User: A tyrosine on a helix of the target, the single-strand binding protein from Kairosalinivirus, lies against the first two strands of a 90-residue minibinder.

The target sequence is MSVSYHEAQIRLRGNIANIDTKTVNGGLKITEVRLAADVGEWNSDEEEEEIRTEWFDLTFFGGAAKYIEQGAETGDKLSVTAKPKTSSWEDDDGNTQYSREWVYDNGDMYIISSGDGGGRSPEDRLEDEASTSRRSGGGGSSSSNDEPDDDLPF

The starting binder is GDVPIGFVNIPVPRDEEDPDEEGEGYNAFIYRRDGRVVAYIYRFRSNKEGYEVDEVFVERVEVPLRDSVDENRRAAIEAARRAVERILAQ

Co-folded model of the target and the binder:
Amino acid sequence: MSVSYHEAQIRLRGNIANIDTKTVNGGLKITEVRLAADVGEWNSDEEEEEIRTEWFDLTFFGGAAKYIEQGAETGDKLSVTAKPKTSSWEDDDGNTQYSREWVYDNGDMYIISSGDGGGRSPEDRLEDEASTSRRSGGGGSSSSNDEPDDDLPF
Amino acid sequence: GDVPIGFVNIPVPRDEEDPDEEGEGYNAFIYRRDGRVVAYIYRFRSNKEGYEVDEVFVERVEVPLRDSVDENRRAAIEAARRAVERILAQ
Repeated sequence: MSVSYHEAQIRLRGNIANIDTKTVNGGLKITEVRLAADVGEWNSDEEEEEIRTEWFDLTFFGGAAKYIEQGAETGDKLSVTAKPKTSSWEDDDGNTQYSREWVYDNGDMYIISSGDGGGRSPEDRLEDEASTSRRSGGGGSSSSNDEPDDDLPF
Repeated sequence: GDVPIGFVNIPVPRDEEDPDEEGEGYNAFIYRRDGRVVAYIYRFRSNKEGYEVDEVFVERVEVPLRDSVDENRRAAIEAARRAVERILAQ
């Protein structure tokens, strides 16, 4: 349950500039996304809005990390709500280091592709995890005798 | 392949913070394919470190295709939330 009178979150929609996924101890997947979002600022001298780009480091864990890894590419737009997290640690020299990241926790998240999308489906992920499924040998533009094993867009 | 159109994480409500209590939640992966919109719902538990572990497929939910991507996304997320509510009410 949320804290009854405190809240800190940010709503973002921006372009994915970088995606990096790693697995840490215990098998947790972590996907890090660098997001570029344009922000308008009023310029009273020119009486017009000027645009600058702001950068956000987003972090996703578990299923959300898998979703981004499988479903998103650099250049896609991402719509997300995240909470701030400041972390600290000591580096090899004993100095305390700090970082600020924006962590997806729950809520709706969307990938906005410029085309037909570019990620793997949950069916492909399920096939990777456990079952051997129908053969997906159709990659090329080639033979009409080899029916692609493409399942539906999922 | 599949066109990703949404994702939602649905935590299971639990008691006030108990450092020994592990949580539970659901992830819904939502795609459009072949004229259909499908949400794949997985259950997981969260260990004390907050990691999602023991992820298990639970249910596949289809919704009628709508006129726009935004409508498909909203309908699929709502269907996923309803499915989780039904599961939790059992």

What do the answers about its mutants rest on?

Expert: Every structure and outcome here is computed, and none has been confirmed by experiment. That tyrosine is the target's Tyr67, and each mutant is compared with the working design, the best so far.

User: Binder Phe7, on the first strand, packs against target Gly63, Ala64, Tyr67, Tyr104 and Met109, while loop residue Asp2 grazes the target's tail. How does D2R+F7T rank against the start?

Expert: The start is predicted to bind far more strongly, and the mutant has no reliable pose. Threonine is probably too small to replace the ring, though D2R may contribute.

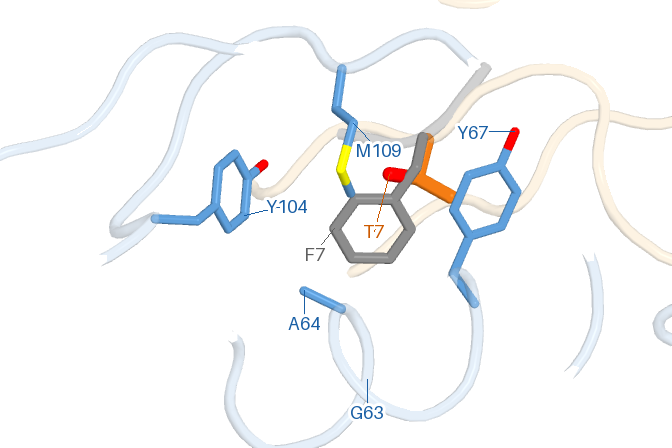
F7T laid onto the earlier pose by target Tyr67, Tyr104 and Met109, with the old side chain gray, the new orange and target residues blue. These views use one predicted model apiece and draw its polar contacts as dashes; a bond that most other predictions lack is treated as absent in the text.

User: Binder Val8 touches target Gly107, and Phe29, on the second strand, touches target Gly63 and Tyr67. What should V8I+F29N do?

Expert: Probably strengthen predicted binding, so this becomes the working design. Ile8 also reaches target Asp108, while Asn29 keeps only Tyr67. The pose shifts, and binder Arg81 loses its salt bridge to Asp108. Either isoleucine's reach or asparagine's smaller size could be helping.

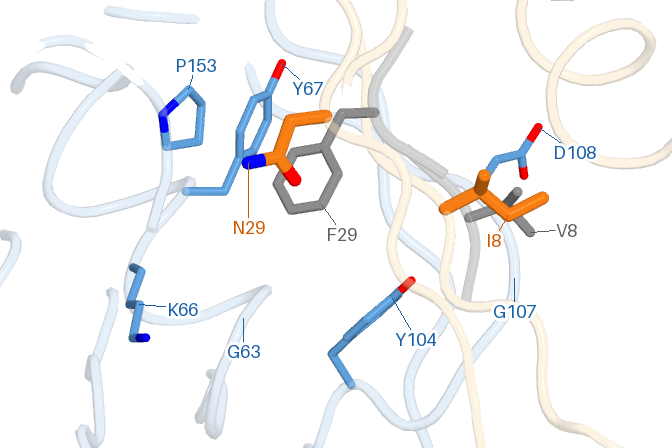
F29N and V8I near target Tyr67, Gly107 and Asp108.

User: Binder Tyr40, on the third strand, now has no steady target contact. What would you expect from Y40F?

Expert: Expect stronger binding, and the edit is carried forward. Phe40 makes no steady contact either, so the contacts do not explain why removing the hydroxyl helps.

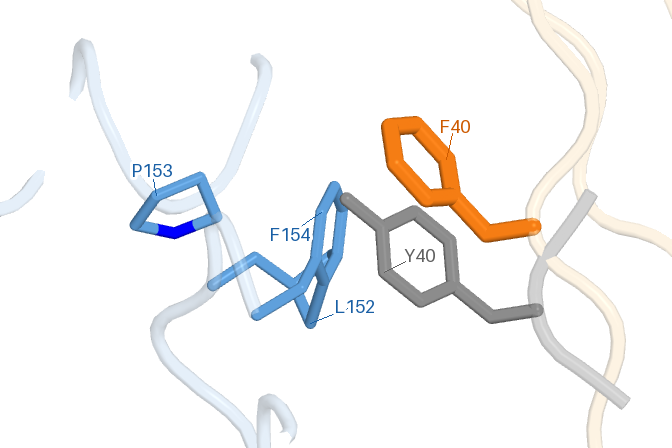
Y40F near target Leu152, Pro153 and Phe154.

User: Binder Phe7 retains its contacts, and Arg33 forms a salt bridge with target Glu123. Would F7Y+R33K hold the target more firmly?

Expert: No, about as firmly in the prediction, so neither edit is kept. Tyr7 preserves the ring's packing and adds a hydrogen bond to the backbone of target Ala64, while Lys33 loses the bridge. Either aromatic ring seems to fit.

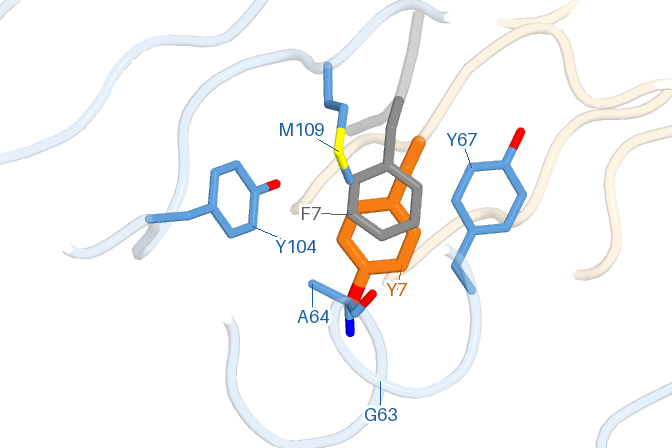
F7Y among target Ala64, Tyr67, Tyr104 and Met109.

User: Binder Asp2 now touches target Ser121 and hydrogen-bonds through its backbone to target Asp124, while Val56 has no steady contact. Which binds more strongly, D2H+V56Y or the working design?

Expert: The working design, by prediction. The pose shifts, and neither new residue holds a contact. Losing Asp2's interactions may be the cost, though Tyr56 could share responsibility.

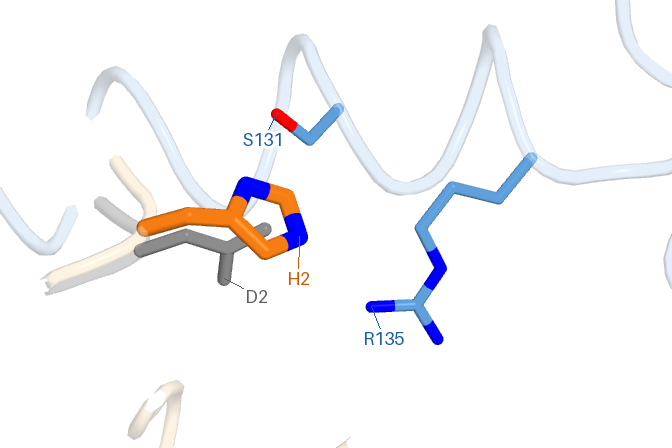
D2H near target Ser131 and Arg135, with the old binder laid onto the new pose.

User: Binder Asn27 grazes target Gly63. Glu52, on the fourth strand, packs against target Gly62 and hydrogen-bonds to Gly63's backbone. What might N27S+E52P do?

Expert: It is predicted to strengthen binding, and both edits join the working design. Ser27 has no steady contact, but Pro52 rests on target Phe61. Binder Asn9 gains a hydrogen bond to target Asp105's backbone, and binder Tyr42 meets target Phe154. Proline's nonpolar ring plausibly suits Phe61, though its effect is not isolated.

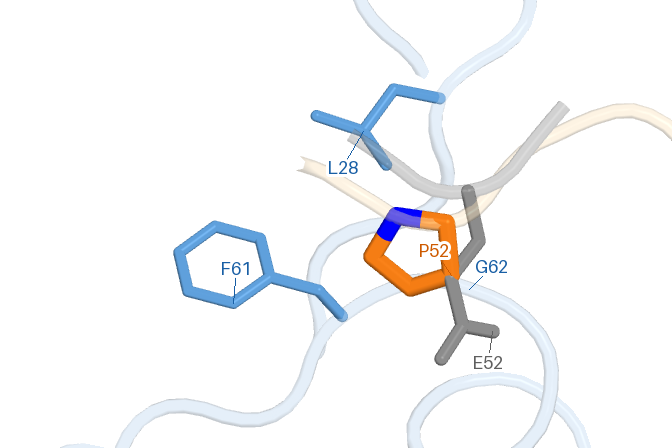
E52P by target Leu28, Phe61 and Gly62, with the old binder laid onto the new pose.

User: Arg74, on the binder's helix, has no steady target contact. What would you expect from R74L?

Expert: Expect roughly unchanged binding, so the working design stays. The pose shifts, but Leu74 only brushes target Asp108, probably too lightly to matter.

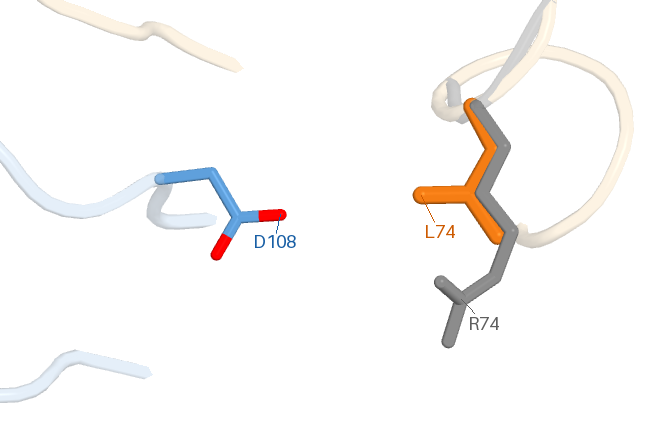
R74L near target Asp108, with the old binder laid onto the new pose.

User: Binder Pro52 rests on target Phe61, and Arg33 now lacks a steady partner. Would R33M+P52S hold more firmly?

Expert: No, far less firmly in the prediction, and it is dropped. Met33 finds no partner, and Ser52 merely skims target Leu28, Phe61, Gly62 and Gly63. A small polar side chain probably covers this patch poorly, although R33M may also cost something.

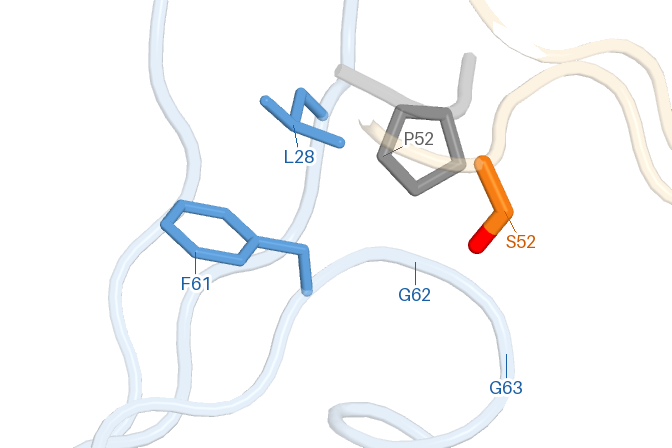
P52S by target Leu28, Phe61, Gly62 and Gly63.

User: Binder Ile8 packs against target Gly107 and Asp108. Arg73, on the binder's helix, forms a salt bridge with Asp108 and lies against target Tyr110. How does I8L+R73I rank?

Expert: The two designs look equivalent in predicted binding, so nothing is carried forward. Leu8 makes only glancing contacts, and Ile73 keeps Tyr110 without the bridge. That suggests the bridge is dispensable when nonpolar packing remains.

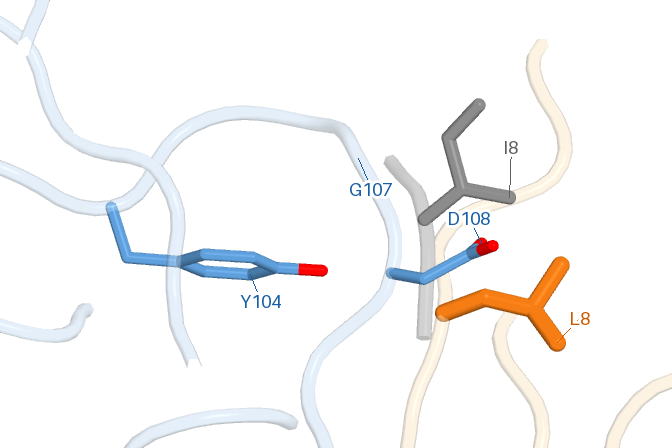
I8L near target Tyr104, Gly107 and Asp108.

User: Binder Ile30's backbone hydrogen-bonds to target Tyr67. Loop residue Glu55 packs against target Gly62 and Gly63, hydrogen-bonds to Gly63's backbone and forms a salt bridge with target Lys66. What should I30T+E55M do?

Expert: Probably nothing to predicted binding, and the working design stands. Thr30 keeps the backbone bond, while Met55 trades the polar links for packing on target Gly63 and Phe154. In the shifted pose, binder Arg81 regains its bridge to target Asp108, perhaps compensating.

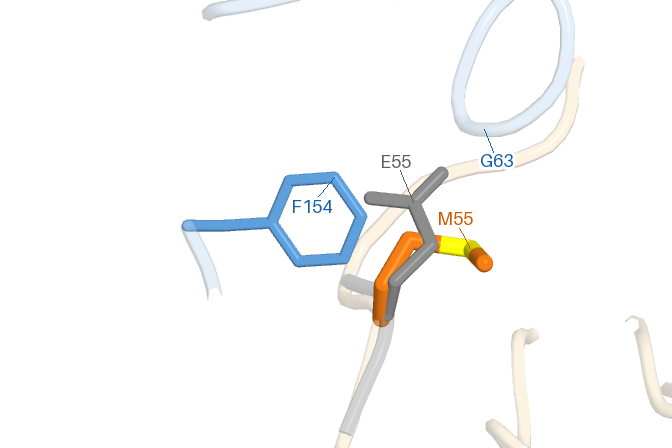
E55M by target Gly63 and Phe154, with the old binder laid onto the new pose.

User: Binder Glu16, in a loop, grazes target Met1, and Asp70, on the helix, grazes target Tyr110. What would you expect from E16M+D70E?

Expert: Expect about the same binding, so neither is kept. Both light contacts vanish, and binder Arg60 pairs with target Asp151 as the pose shifts. These positions seem peripheral.

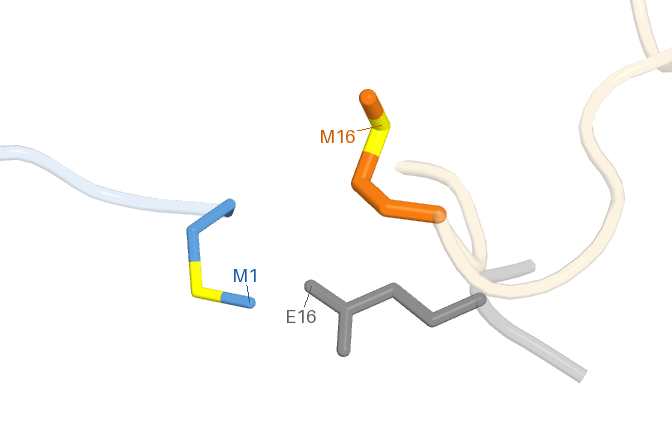
E16M near target Met1, with the old binder laid onto the new pose.

User: Binder Tyr42, on the third strand, packs against target Phe154. Would Y42F hold more firmly?

Expert: No, the predicted hold is much the same, and Tyr42 stays. Phe42 loses that contact, and binder Tyr51 loses its hydrogen bond to target Lys85, so neither interaction seems essential.

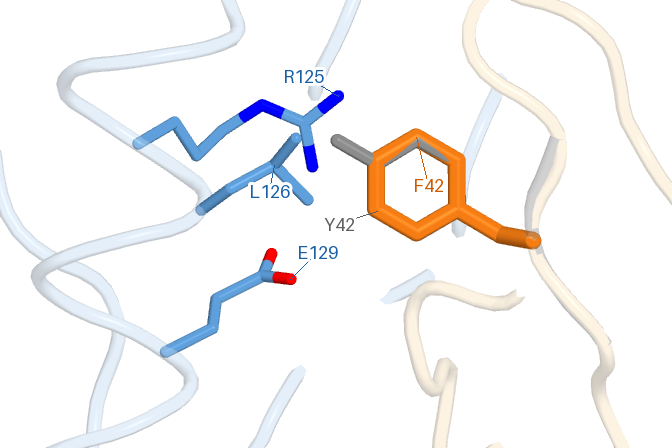
Y42F near target Arg125, Leu126 and Glu129, with the old binder laid onto the new pose.

User: Binder Ile8 still touches target Gly107 and Asp108, and Arg73 touches Asp108 and Tyr110. How does I8E+R73Q rank?

Expert: The working design is predicted to bind far more strongly. Glu8 only brushes the target loop around Asn106, and Gln73 gives up both partners for a hydrogen bond to target Met109's backbone. Since I8L+R73I is tolerated without the bridge, likelier causes are lost nonpolar packing or a negative charge near Asp108.

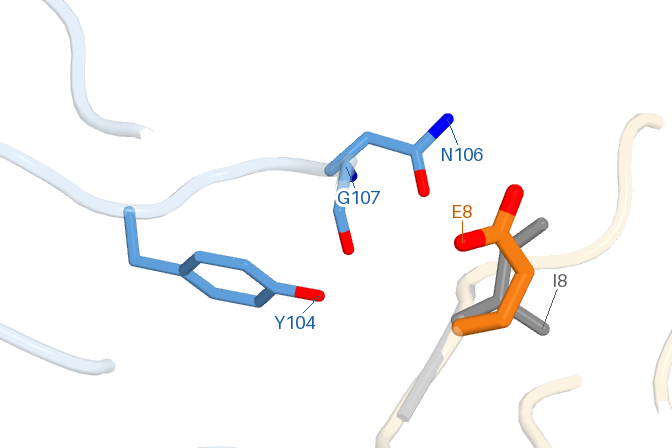
I8E by target Tyr104, Asn106 and Gly107, with the old binder laid onto the new pose.

User: Binder Gly6, on the first strand, hydrogen-bonds through its backbone to target Tyr67, while Phe40 has no steady contact. What might G6V+F40V do?

Expert: It is predicted to weaken binding greatly, and it is discarded. Val40 has no steady contact either. The pose shifts, and binder positions 5, 6 and 30 lose their backbone bonds to Tyr67. Valine may crowd a spot that glycine leaves open, though removing Phe40's ring could also disturb the binder's sheet.

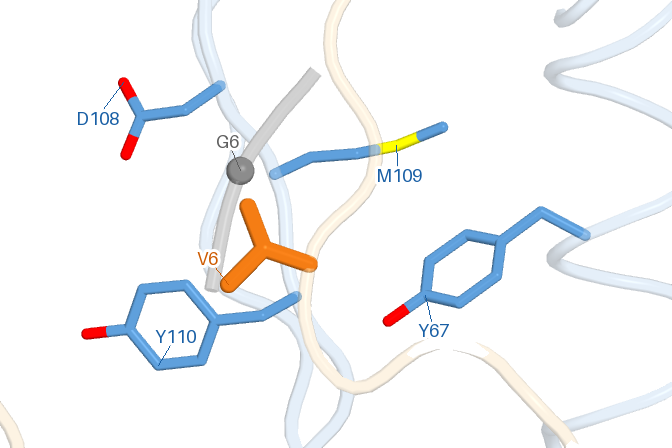
G6V among target Tyr67, Asp108, Met109 and Tyr110.

User: On the binder's second strand, Gly25 has no steady contact and Asn29 packs against target Tyr67. What would you expect from G25S+N29F?

Expert: Expect much weaker binding, so the working design remains. Ser25 finds no partner. Phe29 touches target Gly63, Tyr67 and Phe154, but the pose shifts, and binder Ile5 and Ile30 lose their backbone bonds to Tyr67. The ring may obstruct that arrangement, consistent with the gain from V8I+F29N, though G25S could contribute.

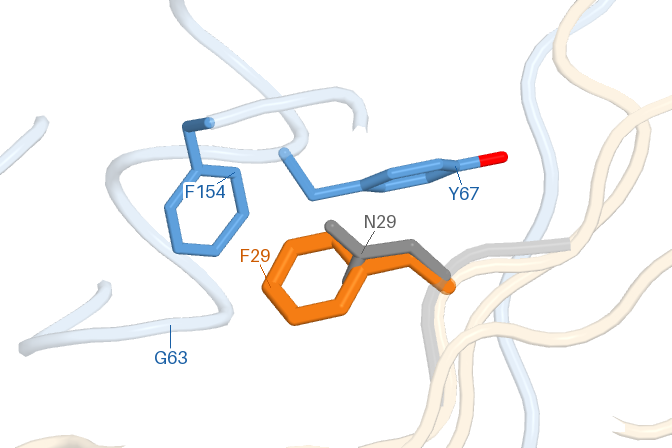
N29F by target Gly63, Tyr67 and Phe154, with the old binder laid onto the new pose.

User: Which design comes out best overall?

Expert: The one carrying V8I+N27S+F29N+Y40F+E52P. It has a confidently modelled interface and is predicted to bind far more strongly than the start.

Its sequence is GDVPIGFINIPVPRDEEDPDEEGEGYSANIYRRDGRVVAFIYRFRSNKEGYPVDEVFVERVEVPLRDSVDENRRAAIEAARRAVERILAQ

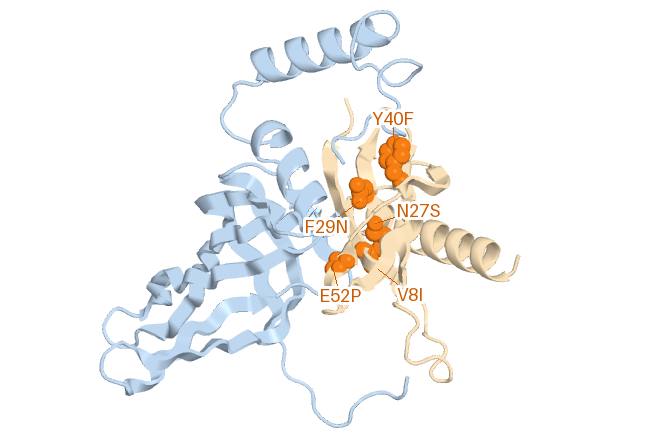
The whole final complex, with the target pale blue, the binder pale orange and side chains that differ from the start as orange spheres.

User: What does this target want from a binder?

Expert: The predictions favor a first strand whose backbone pairs with target Met109 and Ile111, with the backbones of binder Ile5, Gly6 and Ile30 bonding to target Tyr67. Around that core, they favor an aromatic ring at binder position 7, glycine at 6 and the modest asparagine at 29. Nonpolar side chains suit position 8 beside target Gly107, and proline suits 52 against target Phe61. Position 73 takes arginine or isoleucine against target Tyr110, and phenylalanine is preferred at 40 despite lacking steady contact. Individual salt bridges appear replaceable.

The predictions argue against threonine at 7, serine at 52, glutamate at 8 with glutamine at 73, and added bulk at 6 or 29, though each of these warnings comes from paired edits.